Biochemist: How does a small helical protein cover a greasy patch while also satisfying the charges and exposed backbone around it? That is the problem posed by this site on a STAS domain-containing protein from Pseudonocardia.

The target sequence is MEEARPVHPPEPVTSSAREYSRDGLAEMLAVRPAPGLALLMLFGEIDLTGSADVGAWVEGQEADRVVLDLSDVGFVAARAARRLAEAQQTLRRRGSVVRVVVSGNPVLSRVLRLVGSFDLYDSVAAACR

The starting minibinder is NKEEIVKSLKKLLVEAKDLRDEKIDEGDFENAKVLKQAIYNIRQALNLLDDSDDDEDVLKLGADVIDDAEEIIDKLR

This is the structural model for those sequences.
Amino acid sequence: MEEARPVHPPEPVTSSAREYSRDGLAEMLAVRPAPGLALLMLFGEIDLTGSADVGAWVEGQEADRVVLDLSDVGFVAARAARRLAEAQQTLRRRGSVVRVVVSGNPVLSRVLRLVGSFDLYDSVAAACR
Amino acid sequence: NKEEIVKSLKKLLVEAKDLRDEKIDEGDFENAKVLKQAIYNIRQALNLLDDSDDDEDVLKLGADVIDDAEEIIDKLR
């Protein structure tokens, strides 16, 4: 049996925060740094119990460009990754551009590529351009 | 061979966790952080292997994670 206890990150930077999500296994923060752009930041781990909530939160965003920043996420369960792929497809059907940031985590990048057709970037700056 | 890959990953997970705890006790937080990432990688591979059929690409990921984890543990032991 793997150690399954999640690690909760400290509170996100409040000066830039527009929205906090529940405190489950991941903290979620949405900011709108430019017109038509939503930057969605996730922290910690996205396991099975949080996958539905994260997916719904992501697919409910209304923006021309949605950037999902996983730079501070250490672990994404396969089912959660598939749920994110579904959210991405929903957003793309609504006409949104969806980009995903994974910085310094080649194994997570490989997992995401095996699970879905994510448009992966190695920095928020690149993904937001 | 999925069974062999999963067995190796589980063994390495225990070893990595033990070594991480040892590094924390020694105050070697930089290497504890390296081991934290190795632990995440092992968990990531195990979870994907458990969630998928015998997909060749998933088995390759598992094998690569084994090799990387063994190298890290050998260096830091």
């Amino acid at each position: 049996m793997e150690e399954a206890r999640p690690v909760h990150p400290p509170e996100p930077v409040t000066s830039s925060a527009r929205e906090y999500s529940r405190d489950g296994l991941a903290e979620m923060l949405a900011v709108r740094p430019a017109p038509g752009l939503a930057l969605l930041m996730l922290f910690g781990e996205i396991d099975l119990t949080g996958s539905a909530d994260v997916g719904a939160w992501v697919e409910g965003q209304e923006a021309d460009r949605v950037v999902l920043d996983l730079s501070d996420v250490g672990f994404v369960a396969a089912r959660a990754a598939r749920r994110l792929a579904e959210a991405q497809q929903t957003l793309r059907r609504r006409g949104s551009v969806v980009r995903v940031v994974v910085s310094g985590n080649p194994v997570l990048s490989r997992v995401l590529r095996l699970v879905g057709s994510f448009d992966l970037y190695d920095s928020v700056a690149a993904a937001c351009r | 061979n999925k069974e062999e890959i999963v067995k190796s990953l589980k063994k390495l997970l225990v070893e990595a966790k033990d070594l991480r705890d040892e590094k924390i006790d020694e105050g070697d937080f930089e290497n504890a952080k390296v081991l934290k990432q190795a632990i995440y990688n092992i968990r990531q591979a195990l979870n994907l292997l458990d969630d998928s059929d015998d997909d060749e690409d998933v088995l390759k990921l598992g094998a690569d994670v084994i090799d990387d984890a063994e190298e890290i543990i050998d260096k830091l032991r």

Structural biologist: The structures and binding effects here are all computed, not measured. Substituted residues always belong to the binder, and the partners they touch belong to the target.

Biochemist: Round one is K60→G, in helix 3, where the lysine only grazes the target's R110. Is it expected to keep, gain or lose binding?

Structural biologist: Likely to lose binding, so the start remains the current lead. The marginal contact persists; glycine may instead destabilize the helix.

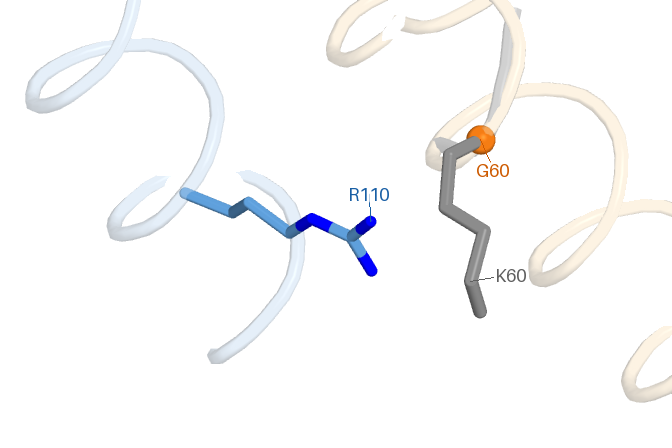
K60→G near the target's R110, with old side chains gray, new ones orange and target residues blue. Dashes in these pictures mark polar contacts in a single prediction; the text counts only contacts that most of the models share.

Biochemist: In helix 2, Q44 rests against F75, V107 and V111 and hydrogen-bonds to V76's backbone, while L48 touches V111. In helix 3, L61 meets R110. What would you expect from Q44→E, L48→A and L61→N together?

Structural biologist: Expect much weaker binding, with no reliable docking arrangement. Burying a charge and losing leucine packing could both hurt, but their effects can't be separated.

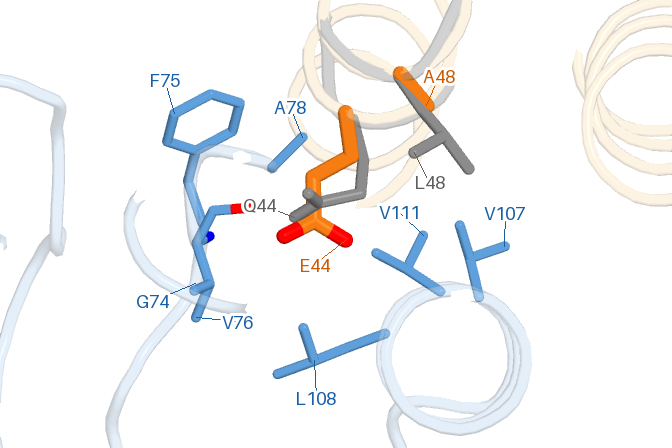
Q44→E and L48→A, overlaid on the lead's pose, with target F75, V76, V107 and V111.

Biochemist: N41, in helix 2, lies against V107. If I ordered N41→E, would it bind better or worse?

Structural biologist: Worse, by prediction. Glutamate still reaches V107, but a charge may be unwelcome beside that nonpolar side chain.

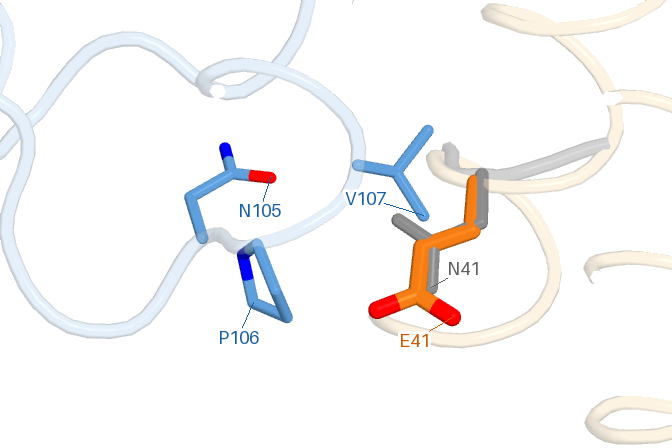
N41→E with target N105, P106 and V107.

Biochemist: Y40 covers E45, G74 and F75, and D51 touches A78 and forms a salt bridge with R82. What's the likely effect of Y40→N, Q44→R and D51→T?

Structural biologist: Likely a large loss, leaving the complex uncertain. Arginine may not fit glutamine's niche, and threonine can't form the salt bridge, though neither is tested alone.

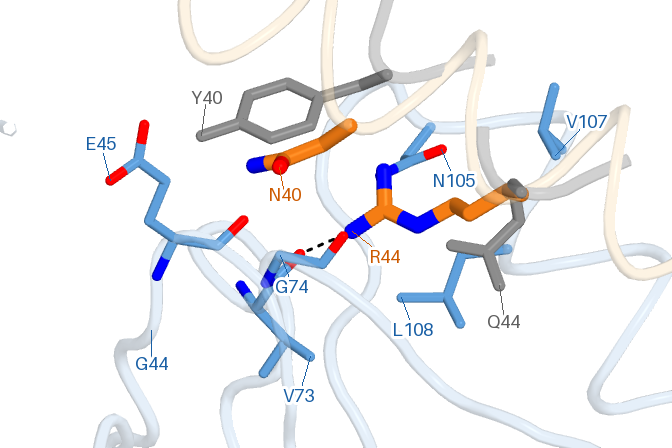
Q44→R and Y40→N near target E45, G74, V107 and L108.

Biochemist: N47, in helix 2, contacts F75 and A77 and hydrogen-bonds to A78's backbone. Does N47→S disrupt association?

Structural biologist: No, association is predicted to improve, and this becomes the current lead. Serine gives up A77 but keeps F75 and the hydrogen bond. Perhaps the shorter side chain lets the helix settle closer.

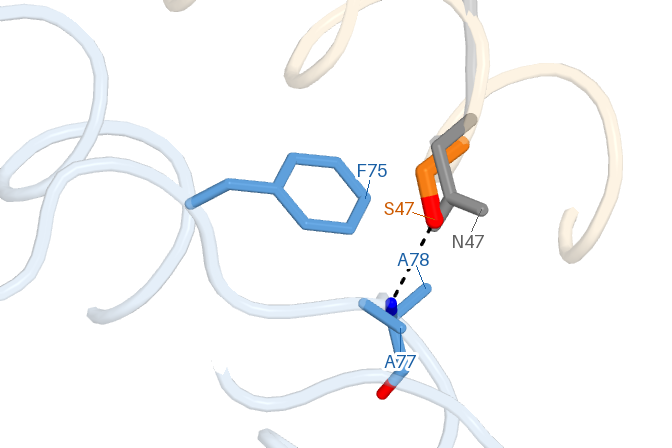
N47→S with target F75, A77 and A78.

Biochemist: R43, on the same helix, forms a salt bridge with E45 and leans on F75. Does R43→Q give better affinity?

Structural biologist: No, far poorer predicted affinity. Glutamine retains F75, and the binder's Y40 gains a hydrogen bond to E45, but the salt bridge is gone. Neutral partners apparently can't replace that charge pairing.

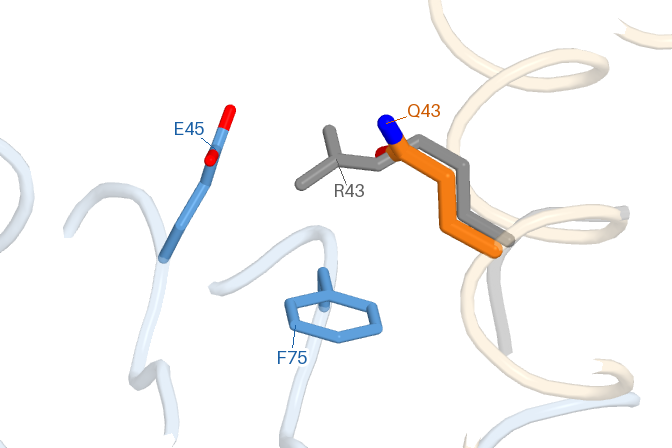
R43→Q with target E45 and F75.

Biochemist: V65, in helix 3, sits against V107. Should V65→Y keep, gain or lose binding?

Structural biologist: Likely to lose a great deal, and no dependable pose emerges. Tyrosine is probably too bulky for a spot where two valines meet.

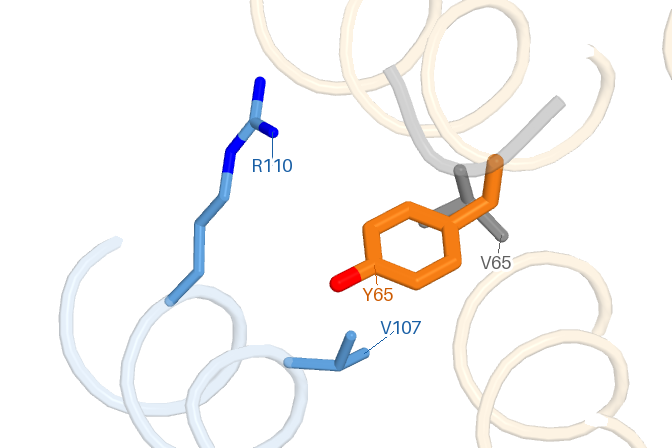
V65→Y with target V107 and R110.

Biochemist: What would you expect from Q44→V, K60→Y and V65→I, which alter the link to V76, the glancing R110 contact and the packing on V107?

Structural biologist: Expect much weaker binding, without a convincing complex. Valine's side chain can't hydrogen-bond to V76, a plausible cause, but the other substitutions could contribute.

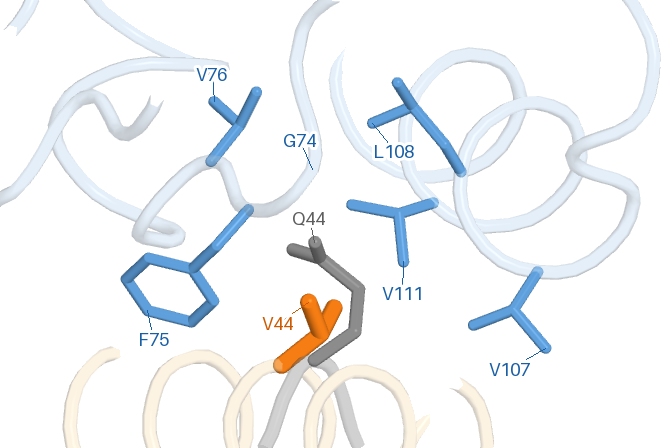
Q44→V with target F75, V76, V107 and V111.

Biochemist: Suppose I order N41→S, Q44→D and D51→R, changing residues that meet V107, V76 and R82. Better or worse than the current lead?

Structural biologist: Far worse in the prediction, with the placement unresolved. Aspartate is shorter than glutamine and lacks its donor group, and arginine would face the positive R82. Either might be responsible.

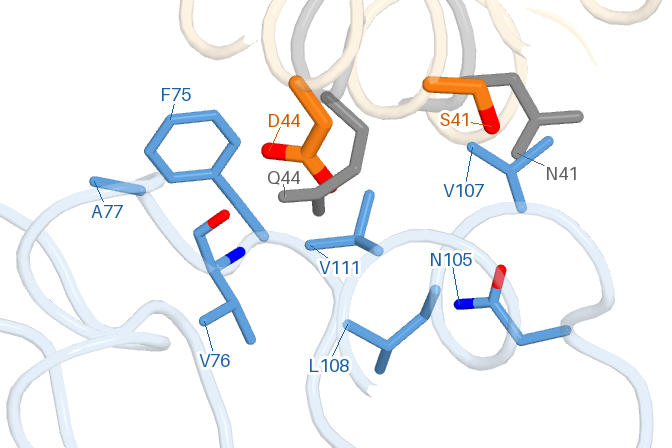
Q44→D and N41→S near target F75, V76, N105 and V107.

Biochemist: R43 pairs with E45, S47 with A78's backbone, and D51 with R82. What's the likely effect of R43→I, S47→L and D51→Q?

Structural biologist: Likely a large loss, with no trustworthy pose. These side chains can't make either salt bridge or serine's hydrogen bond, so no single culprit stands out.

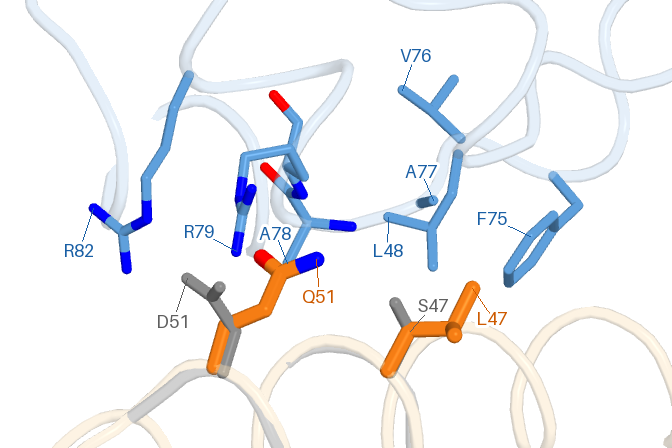
D51→Q and S47→L, overlaid on the lead's pose, with target F75, A78 and R82.

Biochemist: D64, in helix 3, forms a salt bridge with R110. Does D64→Q, combined with N41→L beside V107 and R43→M opposite E45, disrupt association?

Structural biologist: Yes, severely, the prediction says, and the docking becomes uncertain. Losing R43's charge might suffice, given round six, so this says little about the other positions.

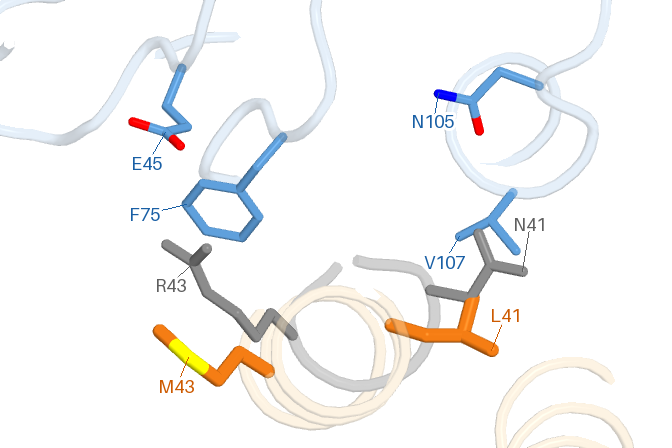
R43→M and N41→L with target E45, F75, N105 and V107.

Biochemist: D18, in helix 1, has no lasting target contact; Y40 covers E45, G74 and F75; K60 brushes R110. Do D18→K, Y40→D and K60→Q give better affinity?

Structural biologist: Yes, better predicted affinity, and all three join S47 in the current lead. K18 makes no steady contact, Q60 still brushes R110, and D40 touches G74 while sitting near the like-charged E45. Those contacts don't explain the gain. Removing a positive charge near R110 might help, but no substitution can be credited individually.

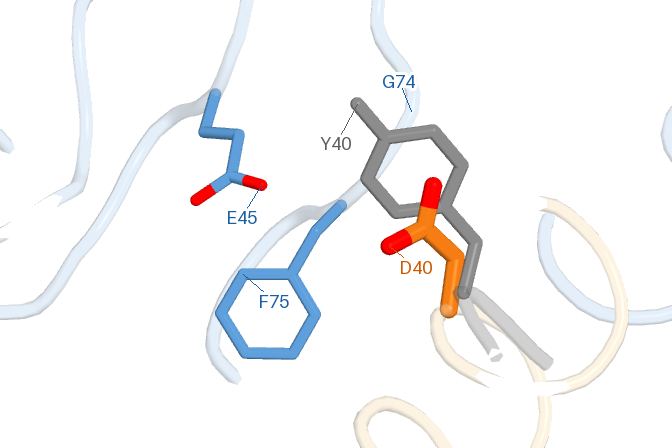
Y40→D with target E45, G74 and F75.

Biochemist: D74, in the binder's helix 3, makes no steady contact. Is D74→N expected to keep, gain or lose binding?

Structural biologist: Likely to keep it about the same, so the current lead stands. Asparagine doesn't engage the target either, which probably explains the indifference.

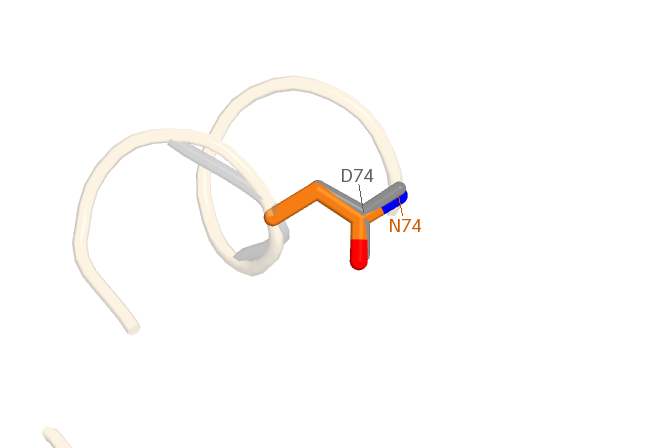
D74→N, with no target residue close enough to draw.

Biochemist: Back to N41, against V107. What would you expect from N41→H?

Structural biologist: Expect weaker binding. Histidine keeps V107 and adds a hydrogen bond to N105, so the contacts don't account for the loss. Like glutamate, it is larger than asparagine, and space may be limited.

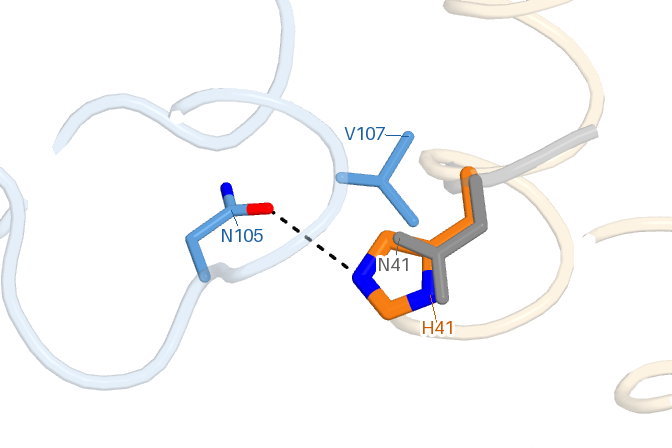
N41→H with target N105 and V107.

Biochemist: S47 touches F75 and bonds to A78's backbone. Would ordering the reversal, S47→N, get me something better or worse?

Structural biologist: Worse; predicted binding drops. Asparagine keeps those contacts and regains A77, but the binder's L48 loses its packing on L114, as does D51 on R82. That fits round five: the larger residue may prop the helix away.

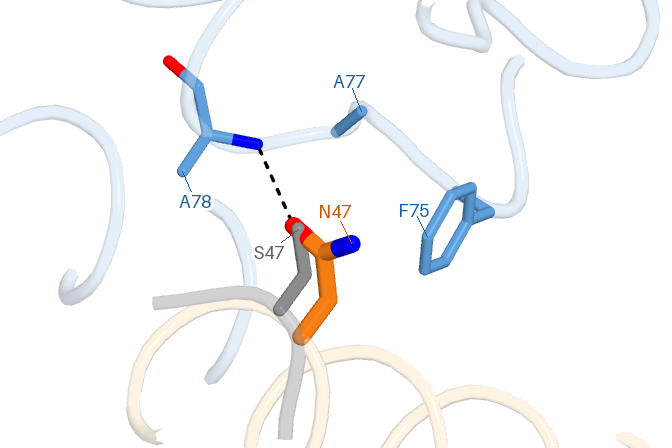
S47→N with target F75, A77 and A78.

Biochemist: In the current lead, Q44 contacts F75, V107 and V76, with its backbone hydrogen bond; L48 meets V111 and L114; L61 meets R110. What's the likely effect of Q44→D, L48→F and L61→W?

Structural biologist: Likely a large loss, with no credible arrangement. The aromatic rings may crowd the interface, or aspartate may fail to replace glutamine.

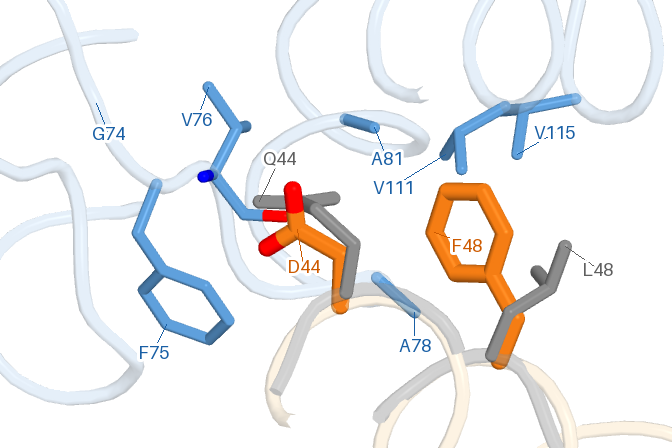
Q44→D and L48→F, overlaid on the lead's pose, with target F75, V76, V111 and V115.

Biochemist: Which design comes out best?

Structural biologist: The round twelve design, carrying D18→K, Y40→D, N47→S and K60→Q. It has a confidently modelled interface and is predicted to bind better than the start.

Its sequence is NKEEIVKSLKKLLVEAKKLRDEKIDEGDFENAKVLKQAIDNIRQALSLLDDSDDDEDVLQLGADVIDDAEEIIDKLR

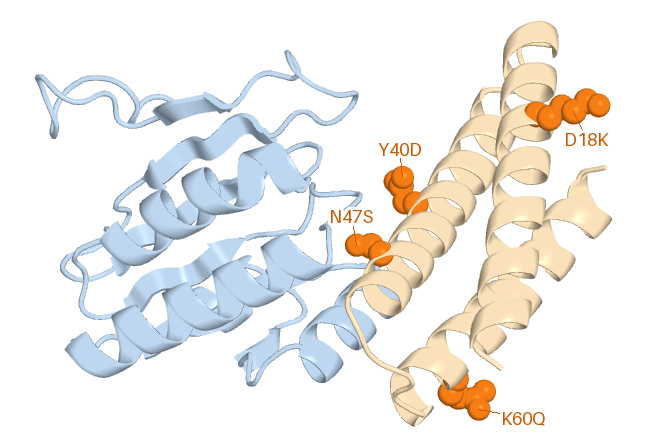
The whole final complex, with the target pale blue, the binder pale orange and side chains differing from the start as orange spheres.

Biochemist: So what does this target want from a binder?

Structural biologist: The predictions favor a snug center flanked by complementary charges. The clearest preferences are arginine at binder position 43 for the target's E45, a small serine at 47 for A78's backbone, and asparagine at 41 and compact valine at 65 against V107.

They also favor keeping Q44 bonded to V76's backbone, L48 on V111 and L114, L61 and D64 at R110, and D51 paired with R82. Every variant altering those fares badly, although always with several substitutions at once. The binder's S52 and D57 also contact R82 and L114, respectively, but are untested. Position 40 needn't be aromatic, at least alongside K18 and Q60.

Avoid neutralizing R43, putting glycine at 60, or adding bulk at 41, 47 or 65, even when the larger residue offers an extra contact.